The target was a DNA-binding domain-containing protein from Micrococcaceae, possibly a single domain of a larger protein.

Target sequence: MVNNGGGMIIYGMAEAGSMADHIESVTEWDESIEQRLRSWAYSLIQPPVHGLEFTLVAGEDAGQSRAVILNIPASPDTPHFVMQRGSIRAPRRYGSHTVDMNERDIEQAYRRRFEDRRTADVSLAQLMERTVLGIPRSSVWLVAAAQPTRPRPGYAGRIPRDIAQNILASLMSSNPFLVDRTGMENVGLNPRPGYRKWRSTEPSRGEIRGIVDVHDDGSVSLAVKAVEARDQTWNAATDVHVMDAQTLPAYLLQLIRAAADGLSVVGDFQVSISMVSPIAGHPIFIRTFDQGGHLHDRNDLAPIYDFQPVTALVESAGSEADALEIVRGLALDIMNQGGSSALGSVYLKGKV

The binder was a minibinder of 91 residues.

Starting sequence: MKEKLKIKKEFEEYLRDVAKRFLEYKKANDKKKLIKLRFELRRKVESNEYIDVNIVWPLLYFFIEDGKAYVVIEVEDEDGNLYIAEKSVDV

Backbone model:
């Protein structure tokens, strides 16, 4: 099944067939059987299979046997091997029969796996590059992109404007992880169609301070101009406010979750976060404040000459506690490049 | 170059009311009313009933600066000409 792009197995009241004698009775189907099947798949199949789902379907009549549906998602990690009694097999469905993959089939499965991974990495890098090219280059900008591991299919077509607008409008709402930062108040008002996407801007008195894209494939991108501090030593060409550096991942996750929900995209997103200097070779400083509210001198800060893109695989679902840990992890990877581990701008509201 | 957007008199009065409501809701930190107000304005602009040009691409935004609350409408017509309407109230 996993070597064939996924599938479904249905267990009924009939005899246990080939799956195992311990699941022959519908009345014996419970969570322990599900756990045993997961454990069997994990121990015998390499690489492991992920995303197995069991659905119990009751019969129409009371007291009738039940059916169980095992849904097997398509695997990005083919070929999968079964290892038993010192042998290695890569079974594959061929019509109504199961046959082992031959050496050529295995080679082609590995080539597909590596090509898919390489294509995905290139695609995220291209999305980031296009995001960077689209920003004004007068100051430091923070840029991020996220690409779903299971993109919205091409047959779903263009995102309807109302759906795109609702996704973008999510950034206008309170973020549960931010200290009352309100930099995205207009982004939901101004969606424009673009090439297989919707784009909106965050304008302020003749300037663009933010650009947000929602792509037809479920990818998103976010670019934000660093907010200037009221300080005579502030240099917009090098300086990033510590609050902007820490809060960008929270905006990105908020956008990811809104896109996943609005587009019915399931699973993880591959994310990338970076900073863009307007002048090549100039350092970036993440400007922090002392306890008196004064900016630390740049000589006390770690200059960033080559910001390393922060990359991760991010769940689009989960609790607020799980989301907070994701956001704090990304924010820490940003702050560490500036020589700090302090995260004063990211927490659950009402919890300290 | 952006020219002054010609709008119907009733819409000028509406924009002043919108600016006042924006300030009121901002002072109250009422994010739900702020979002509703912003989308109310967008719907009225998109109706094309109150503006003297055929709008292709509206850009709408709100901000507070220098002790004033602003509501801004920037539009592009079918020929690519750019127009702006701006109303403000004191904070």
């Amino acid at each position: 099944m996993v070597n064939n792009g996924g599938g479904m197995i249905i267990y009924g009241m009939a005899e246990a067939g080939s799956m195992a004698d311990h699941i022959e009775s519908v009345t014996e189907w419970d969570e322990s059987i599900e756990q045993r099947l997961r454990s069997w798949a994990y121990s015998l199949i390499q690489p492991p299979v992920h995303g197995l789902e069991f659905t119990l379907v009751a019969g129409e009549d009371a007291g009738q046997s039940r059916a169980v549906i095992l849904n097997i998602p398509a695997s990005p990690d083919t070929p999968h091997f079964v290892m038993q009694r010192g042998s290695i097999r890569a079974p594959r469905r061929y019509g109504s029969h199961t046959v082992d993959m031959n050496e050529r089939d295995i080679e082609q499965a590995y080539r597909r796996r590596f090509e898919d991974r390489r294509t995905a990495d290139v695609s995220l890098a291209q999305l980031m590059e296009r995001t960077v090219l689209g920003i004004p280059r007068s100051s430091v900008w923070l840029v991020a992109a996220a690409q779903p591991t299971r993109p919205r299919p091409g047959y779903a077509g263009r995102i309807p404007r109302d759906i795109a607008q609702n996704i973008l409008a999510s950034l206008m709402s309170s973020n549960p992880f931010l200290v009352d930062r309100t930099g995205m108040e207009n982004v939901g008002l101004n969606p424009r169609p673009g090439y297989r996407k919707w784009r909106s801007t965050e304008p302020s008195r003749g300037e663009i301070r933010g650009i947000v894209d929602v792509h037809d494939d479920g990818s998103v991108s976010l670019a934000v101009k660093a907010v200037e501090a009221r300080d005579q030593t502030w240099n917009a060409a090098t300086d990033v406010h510590v609050m902007d550096a820490q809060t960008l991942p929270a905006y990105l996750l908020q956008l990811i979750r809104a896109a996943a929900d609005g587009l019915s995209v399931v699973g993880d997103f591959q994310v990338s976060i970076s900073m863009v200097s307007p002048i090549a070779g100039h350092p970036i400083f993440i400007r922090t404040f002392d306890q008196g509210g004064h900016l630390h001198d740049r000589n006390d800060l770690a200059p960033i000459y080559d910001f390393q893109p922060v990359t991760a695989l991010v769940e689009s679902a989960g609790s607020e506690a799980d989301a907070l840990e994701i956001v704090r992890g990304l924010a820490l990877d940003i702050m560490n490049q500036g020589g700090s581990s302090a995260l004063g701008s990211v927490y659950l509201k009402g919890k300290v | 170059m952006k020219e002054k957007l010609k709008i119907k008199k009733e819409f000028e009065e509406y924009l002043r009311d919108v600016a006042k409501r924006f300030l009121e809701y901002k002072k109250a930190n009422d994010k739900k009313k702020l979002i509703k107000l912003r989308f109310e304005l967008r719907r009225k602009v998109e109706s094309n009933e109150y503006i003297d040009v055929n709008i292709v691409w509206p850009l709408l935004y709100f901000f507070i600066e220098d002790g004033k609350a602003y509501v801004v409408i920037e539009v592009e017509d079918e020929d690519g000409n750019l127009y702006i309407a701006e109303k403000s109230v004191d904070v």

The site on the target combined a helical face (R161, Q165, A169, M172), strand residues (R192, P193, T201, P203) and loops carrying E185, N186, L189, N190 and R205, among others. The binder met it mainly with its second helix and first strand. Throughout, residues numbered above 91 are the target's and the rest are the binder's.

All structures and binding changes here came from a model's predictions for each variant, and none was measured. Each round made one or more replacements in the parent sequence, meaning the best design up to that point.

## Round 1: K26W

K26, in the binder's first helix, formed a salt bridge with the target's E185. Once K26W was made, the predicted interaction with the target was undermined. The model could not place the variant with confidence, so the tryptophan's contacts were unknown. An indole has no charge to offer a carboxylate, and losing the ion pair was the likeliest cause.

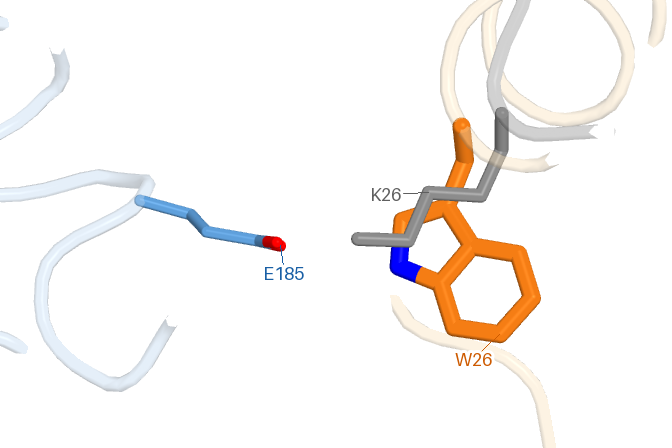
K26W beside the target's E185, with the variant laid onto the parent's pose and, as in all close-ups, the old side chain gray, the new one orange and target residues blue. The close-ups each come from a single predicted structure, whose polar contacts are dashed; the description keeps to bonds found in a majority of the models.

## Round 2: K26H+K31S+R38N

Here the K26 salt bridge was altered along with two residues of the second helix. K31 only grazed the target's S174 and T182, whereas R38 lay against E185 and L189 and held E185 through both a salt bridge and a hydrogen bond to its backbone. Set against the parent sequence, the variant was predicted to bind less well.

No reliable binding mode emerged. Histidine is mostly neutral and asparagine is short and uncharged, so E185 probably lost its positive partners, although no single replacement could be blamed.

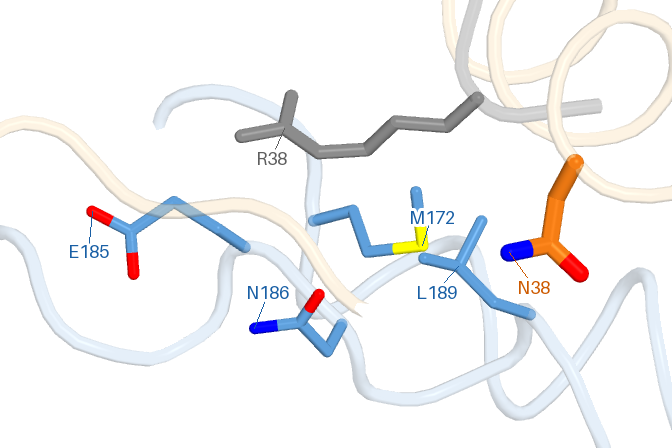
R38N with the target's M172, E185, N186 and L189.

## Round 3: E65R

E65, on the binder's first strand, rested against the target's R205 and formed a salt bridge with it. E65R was predicted to be strongly detrimental to binding relative to the parent sequence. The variant's position on the target was uncertain, but the chemistry suggested a simple reading: reversing the charge would turn an attraction to R205 into a repulsion.

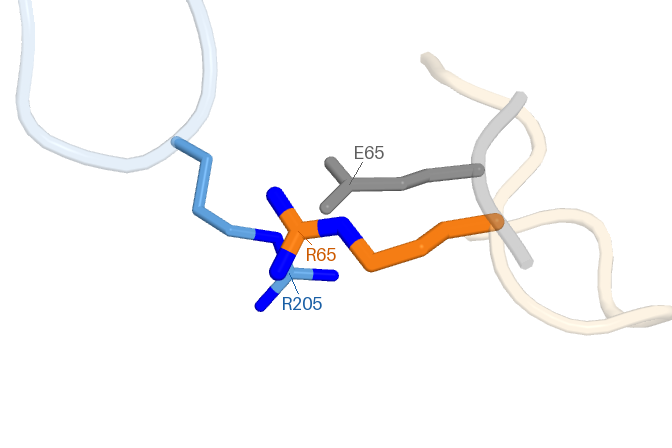
E65R near the target's R205, with the variant superposed on the parent's pose.

## Round 4: L60Y

L60, in the same strand, hydrogen-bonded to the target's N190 through its backbone. In the L60Y variant, computed recognition of the target was far poorer than in the parent sequence, and no trustworthy complex was obtained.

Tyrosine has the same backbone groups, so the original contact did not explain the loss. Perhaps the larger ring disturbed the binder's own packing or pushed the strand away from the target.

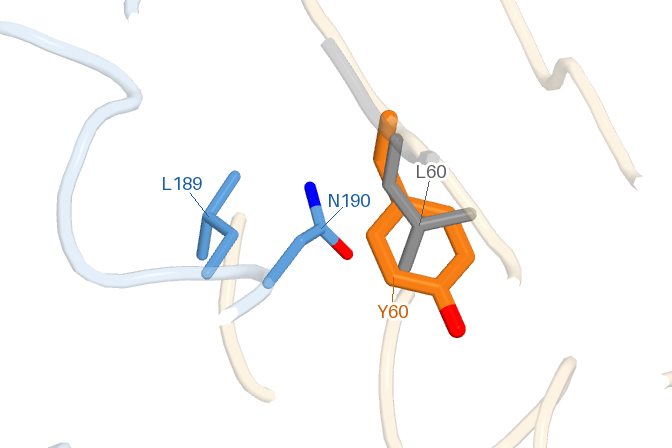
L60Y alongside the target's L189 and N190.

## Round 5: L59K

The neighbouring L59 packed against the target's N190 and P203. With L59K in place, the modelled interaction was severely weakened. The model did not settle on a pose. A proline ring offers a nonpolar surface that suits leucine, while lysine would bring a charge that is costly to bury, and close to the target's R192 at that.

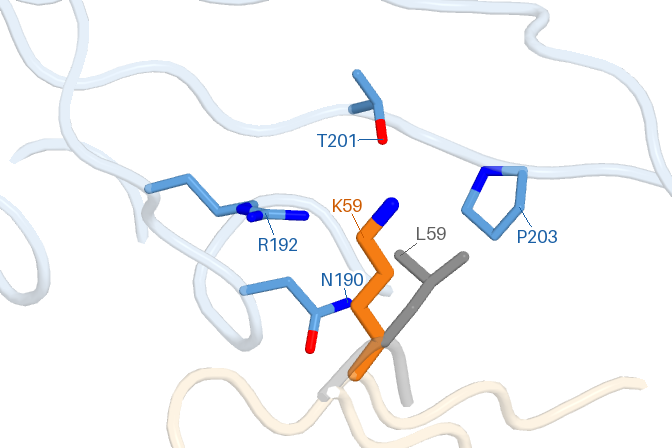
L59K among the target's N190, R192, T201 and P203.

## Round 6: I35W

I35, in the second helix, sat against the target's M172. When the I35W variant was compared with the parent sequence, its predicted binding proved far inferior. Its docking was too uncertain to interpret. Both side chains are hydrophobic, which pointed to size or shape: the space next to M172 probably could not take an indole.

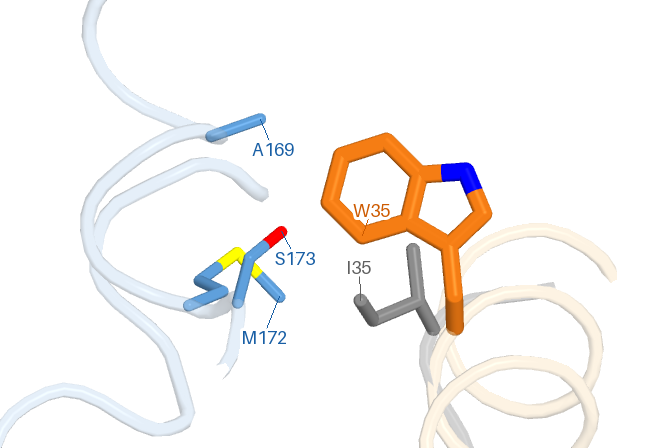
I35W facing the target's A169, M172 and S173.

## Round 7: F39Y

One helical turn along, F39 nestled among the target's Q165, A169, M172 and L189. F39Y was judged likely to be detrimental to binding, and it gave no dependable pose. The only addition was a hydroxyl group. In this largely nonpolar patch, it may have crowded its neighbours or been buried without a hydrogen-bonding partner.

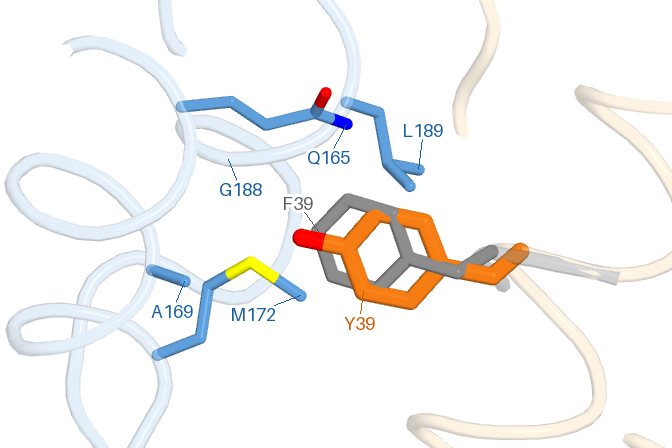
F39Y surrounded by the target's Q165, A169, M172, G188 and L189.

## Round 8: K31R+I35V+W57Y

K31 brushed the target's S174 and T182, I35 touched M172, and W57, on the first strand, lay across R192 and P193. In the triple variant, predicted recognition of the target fell below that of the parent sequence.

The complex was not resolved well enough to assign new contacts. Each replacement was conservative, though valine and tyrosine both offer less packing surface than the residues they replaced. A smaller ring over R192 and P193 was one plausible cost, but the effects could not be separated.

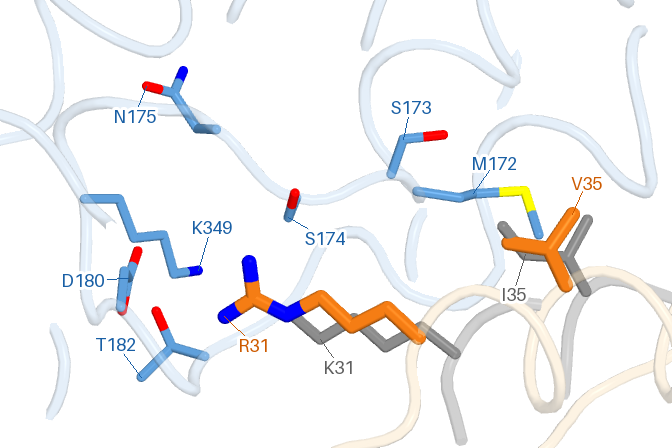
K31R+I35V near the target's M172, S173, S174, T182 and K349.

## Round 9: E76L

E76, on the binder's second strand, made only glancing contact with the target's R192. Once E76L was introduced, the computed interaction was weakened, and the variant lacked a well-defined pose. So slight a contact hardly accounted for this. The glutamate may have offered longer-range attraction to the arginine, or simply suited the binder's surface better than leucine.

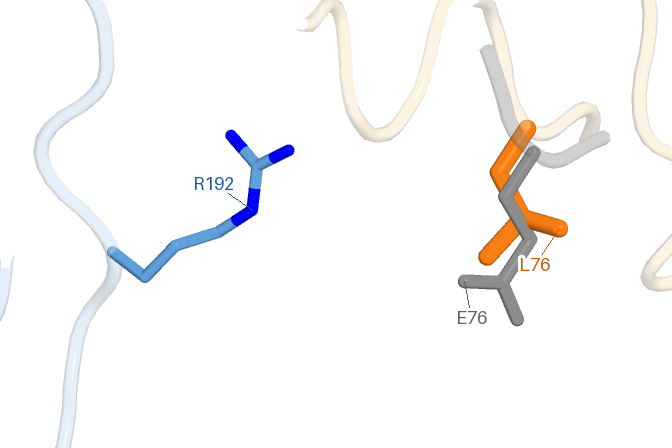
E76L and the target's R192.

## Round 10: R42Q+E46A+F62Y

R42, in the second helix, packed against the target's L189 and hydrogen-bonded to its backbone, but also sat near the like charge of R161. E46 formed a salt bridge with that same R161. On the first strand, F62 touched L189 and made a backbone hydrogen bond to N186. Against the parent sequence, this variant's predicted binding was much inferior.

The model found no convincing arrangement. Glutamine would have removed the repulsion from R161, but alanine gave up the salt bridge and tyrosine added a polar group near L189. Any of these replacements could have contributed to the loss.

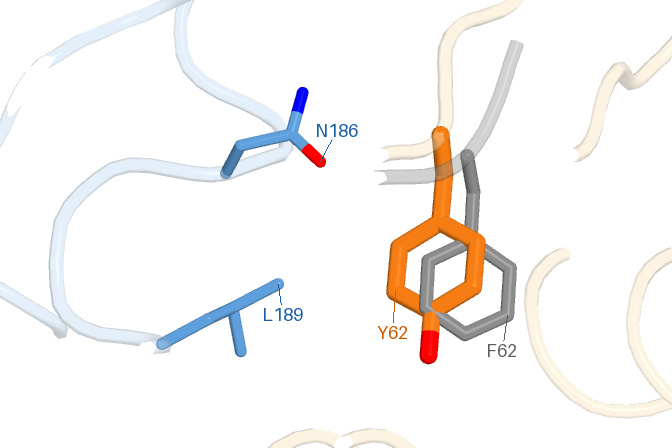
F62Y next to the target's N186 and L189.

## Round 11: R42E

This round changed R42 alone, swapping the positive charge near the target's R161 for a negative one at the position that contacted L189. R42E was expected from the model to harm binding relative to the parent sequence.

Its placement was doubtful, so no pairing with R161 could be established. Glutamate cannot donate a side-chain hydrogen bond to the L189 backbone as arginine can, and it would sit one turn from the binder's own acidic E46. Those costs may have outweighed any attraction.

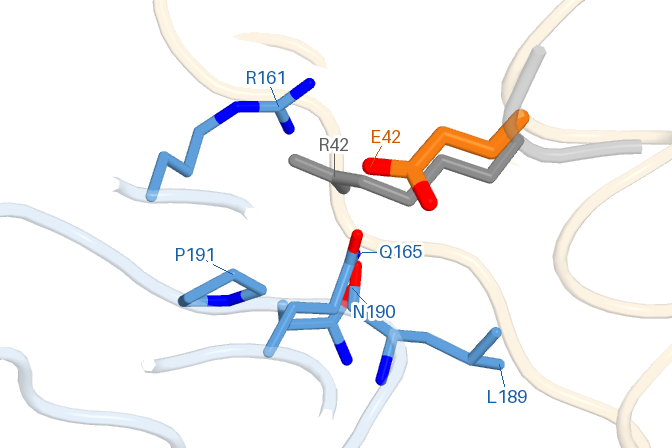
R42E with the target's R161, Q165, L189 and N190, the variant overlaid on the parent's pose.

## Round 12: Y25L+I35V+R38K

Y25, in the first helix, had no persistent contact with the target. I35 packed against M172, and R38 lay on E185 and L189, with its salt bridge and hydrogen bond to E185. In this variant, predicted recognition of the target was greatly improved, and it became the new parent sequence.

L25 also stayed clear of the target, and V35 kept the contact with M172. K38 retained the hydrogen bond to the E185 backbone and packed against M172 and L189, but made no salt bridge. Nearby, F39 lost its contact with M172.

The slimmer side chains may have let the second helix seat better, while L25 could have acted through the binder's fold. This round could not divide the credit. It did show that I35V, also present in round 8, was compatible with a good design.

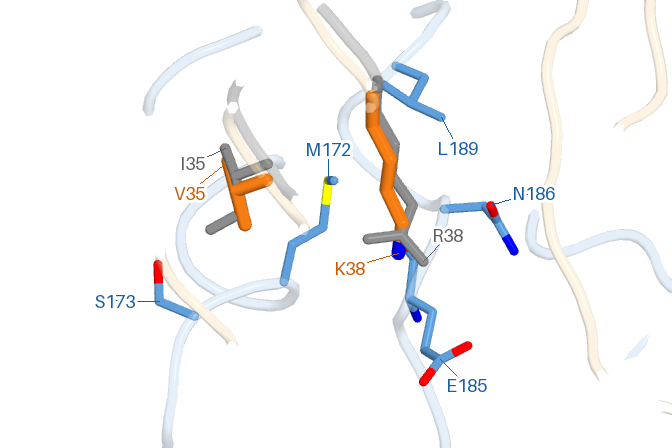
R38K+I35V against the target's M172, S173, E185, N186 and L189.

## Round 13: F62W

In the new parent sequence, F62 still touched the target's L189 and made its backbone hydrogen bond to N186. Once F62W was made, the predicted interaction was badly undermined.

W62 kept the packing against L189, but the hydrogen bond to N186 disappeared. The larger ring probably shifted the strand, showing how a side chain can cost a contact made by the backbone. The tyrosine tried here in round 10 was consistent with a tight fit, though it had come with other replacements.

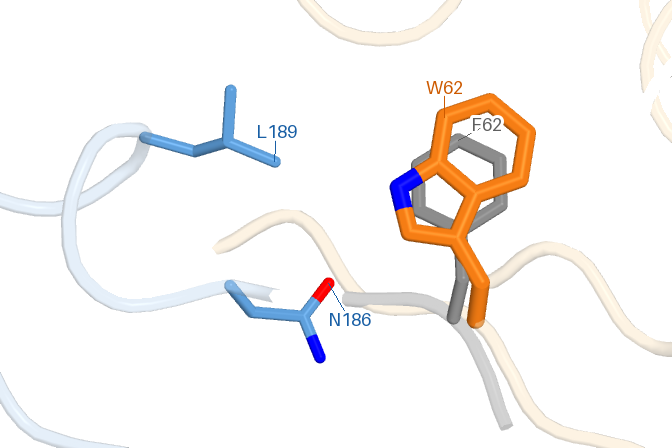
F62W beside the target's N186 and L189.

## Round 14: K38R

K38 packed against the target's M172 and L189 and hydrogen-bonded to the E185 backbone. K38R restored the original arginine while keeping L25 and V35. Set against the parent sequence, it was computed to bind less well.

R38 kept the lysine's contacts and regained its packing and salt bridge with E185, and F39 touched M172 again. The richer set of contacts thus did not explain the result. Lysine's narrower tip may simply have fitted better beside M172 and L189. This reversal indicated that R38K had contributed in round 12, without showing that it supplied the whole gain.

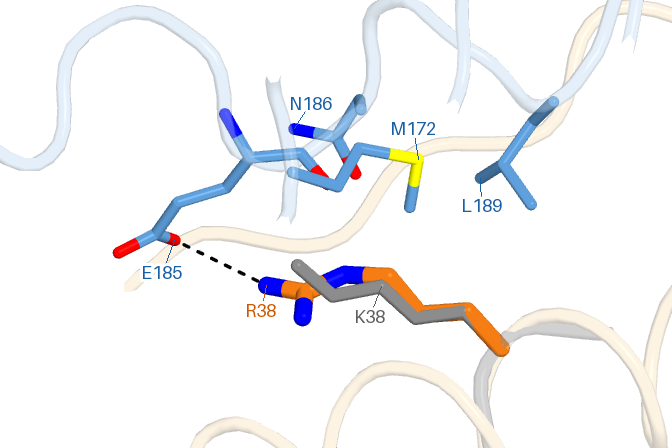
K38R with the target's M172, E185, N186 and L189.

## Round 15: R42N

In the parent sequence, R42 packed against the target's L189, now hydrogen-bonded to Q165, and remained close to the positive R161. R42N was predicted to be beneficial for binding, and it was carried forward.

N42 kept the L189 packing and made hydrogen bonds to the L189 backbone and to N190. Elsewhere, E46 gained a hydrogen bond to N190 and E65 regained packing against R205, while the binder's E86 lost a salt bridge with R205.

A short, neutral amide probably helped by removing the repulsion from R161 while still donating hydrogen bonds, which glutamate could not do. Glutamine has similar chemistry, but it had been tried only alongside E46A+F62Y and, like glutamate, in the earlier parent sequence.

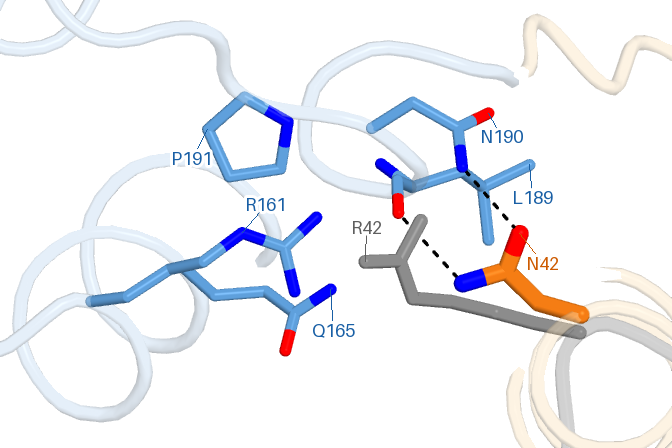
R42N among the target's R161, Q165, L189, N190 and P191.

## The final design

The best design overall carried Y25L+I35V+R38K+R42N. Its interface was modelled with confidence, and its predicted binding was far better than that of the starting sequence.

Final sequence: MKEKLKIKKEFEEYLRDVAKRFLELKKANDKKKLVKLKFELNRKVESNEYIDVNIVWPLLYFFIEDGKAYVVIEVEDEDGNLYIAEKSVDV

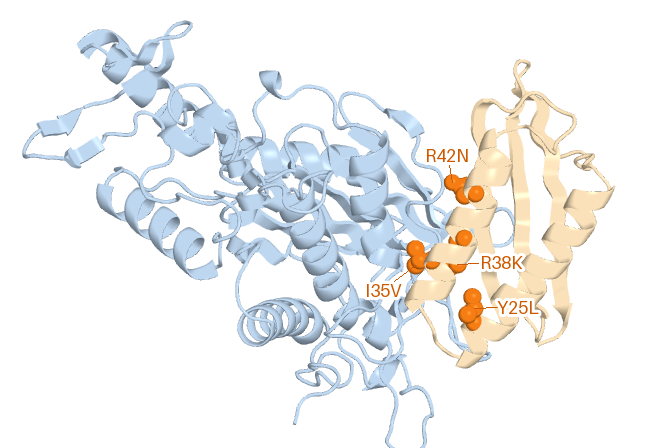
The whole final complex, with the target pale blue, the binder pale orange and the side chains that differ from the start shown as orange spheres.

## What this target wanted

The predictions favored a second helix with closely fitting side chains against the target's A169, M172 and L189: a small branched residue at 35, lysine over arginine at 38, and phenylalanine at 39. At 42 they favored a short neutral amide able to hydrogen-bond to L189 and N190, in preference to either charge.

Along the first strand, the preferred design kept the backbone hydrogen bonds from L60 to N190 and from F62 to N186, with nonpolar L59 against P203. W57 covered R192 and P193, Y61 lay on N186 and P203, and F63 rested on R205, though none of these aromatics was varied alone. Complementary charges completed the interface, pairing the binder's K26 with E185, E46 with R161 and E65 with R205.

The predictions argued most strongly against larger aromatics at 35, 60 and 62, lysine at 59 and charge reversal at 65. They also disfavored an added hydroxyl at 39 and hydrophobic replacements for K26 or E76.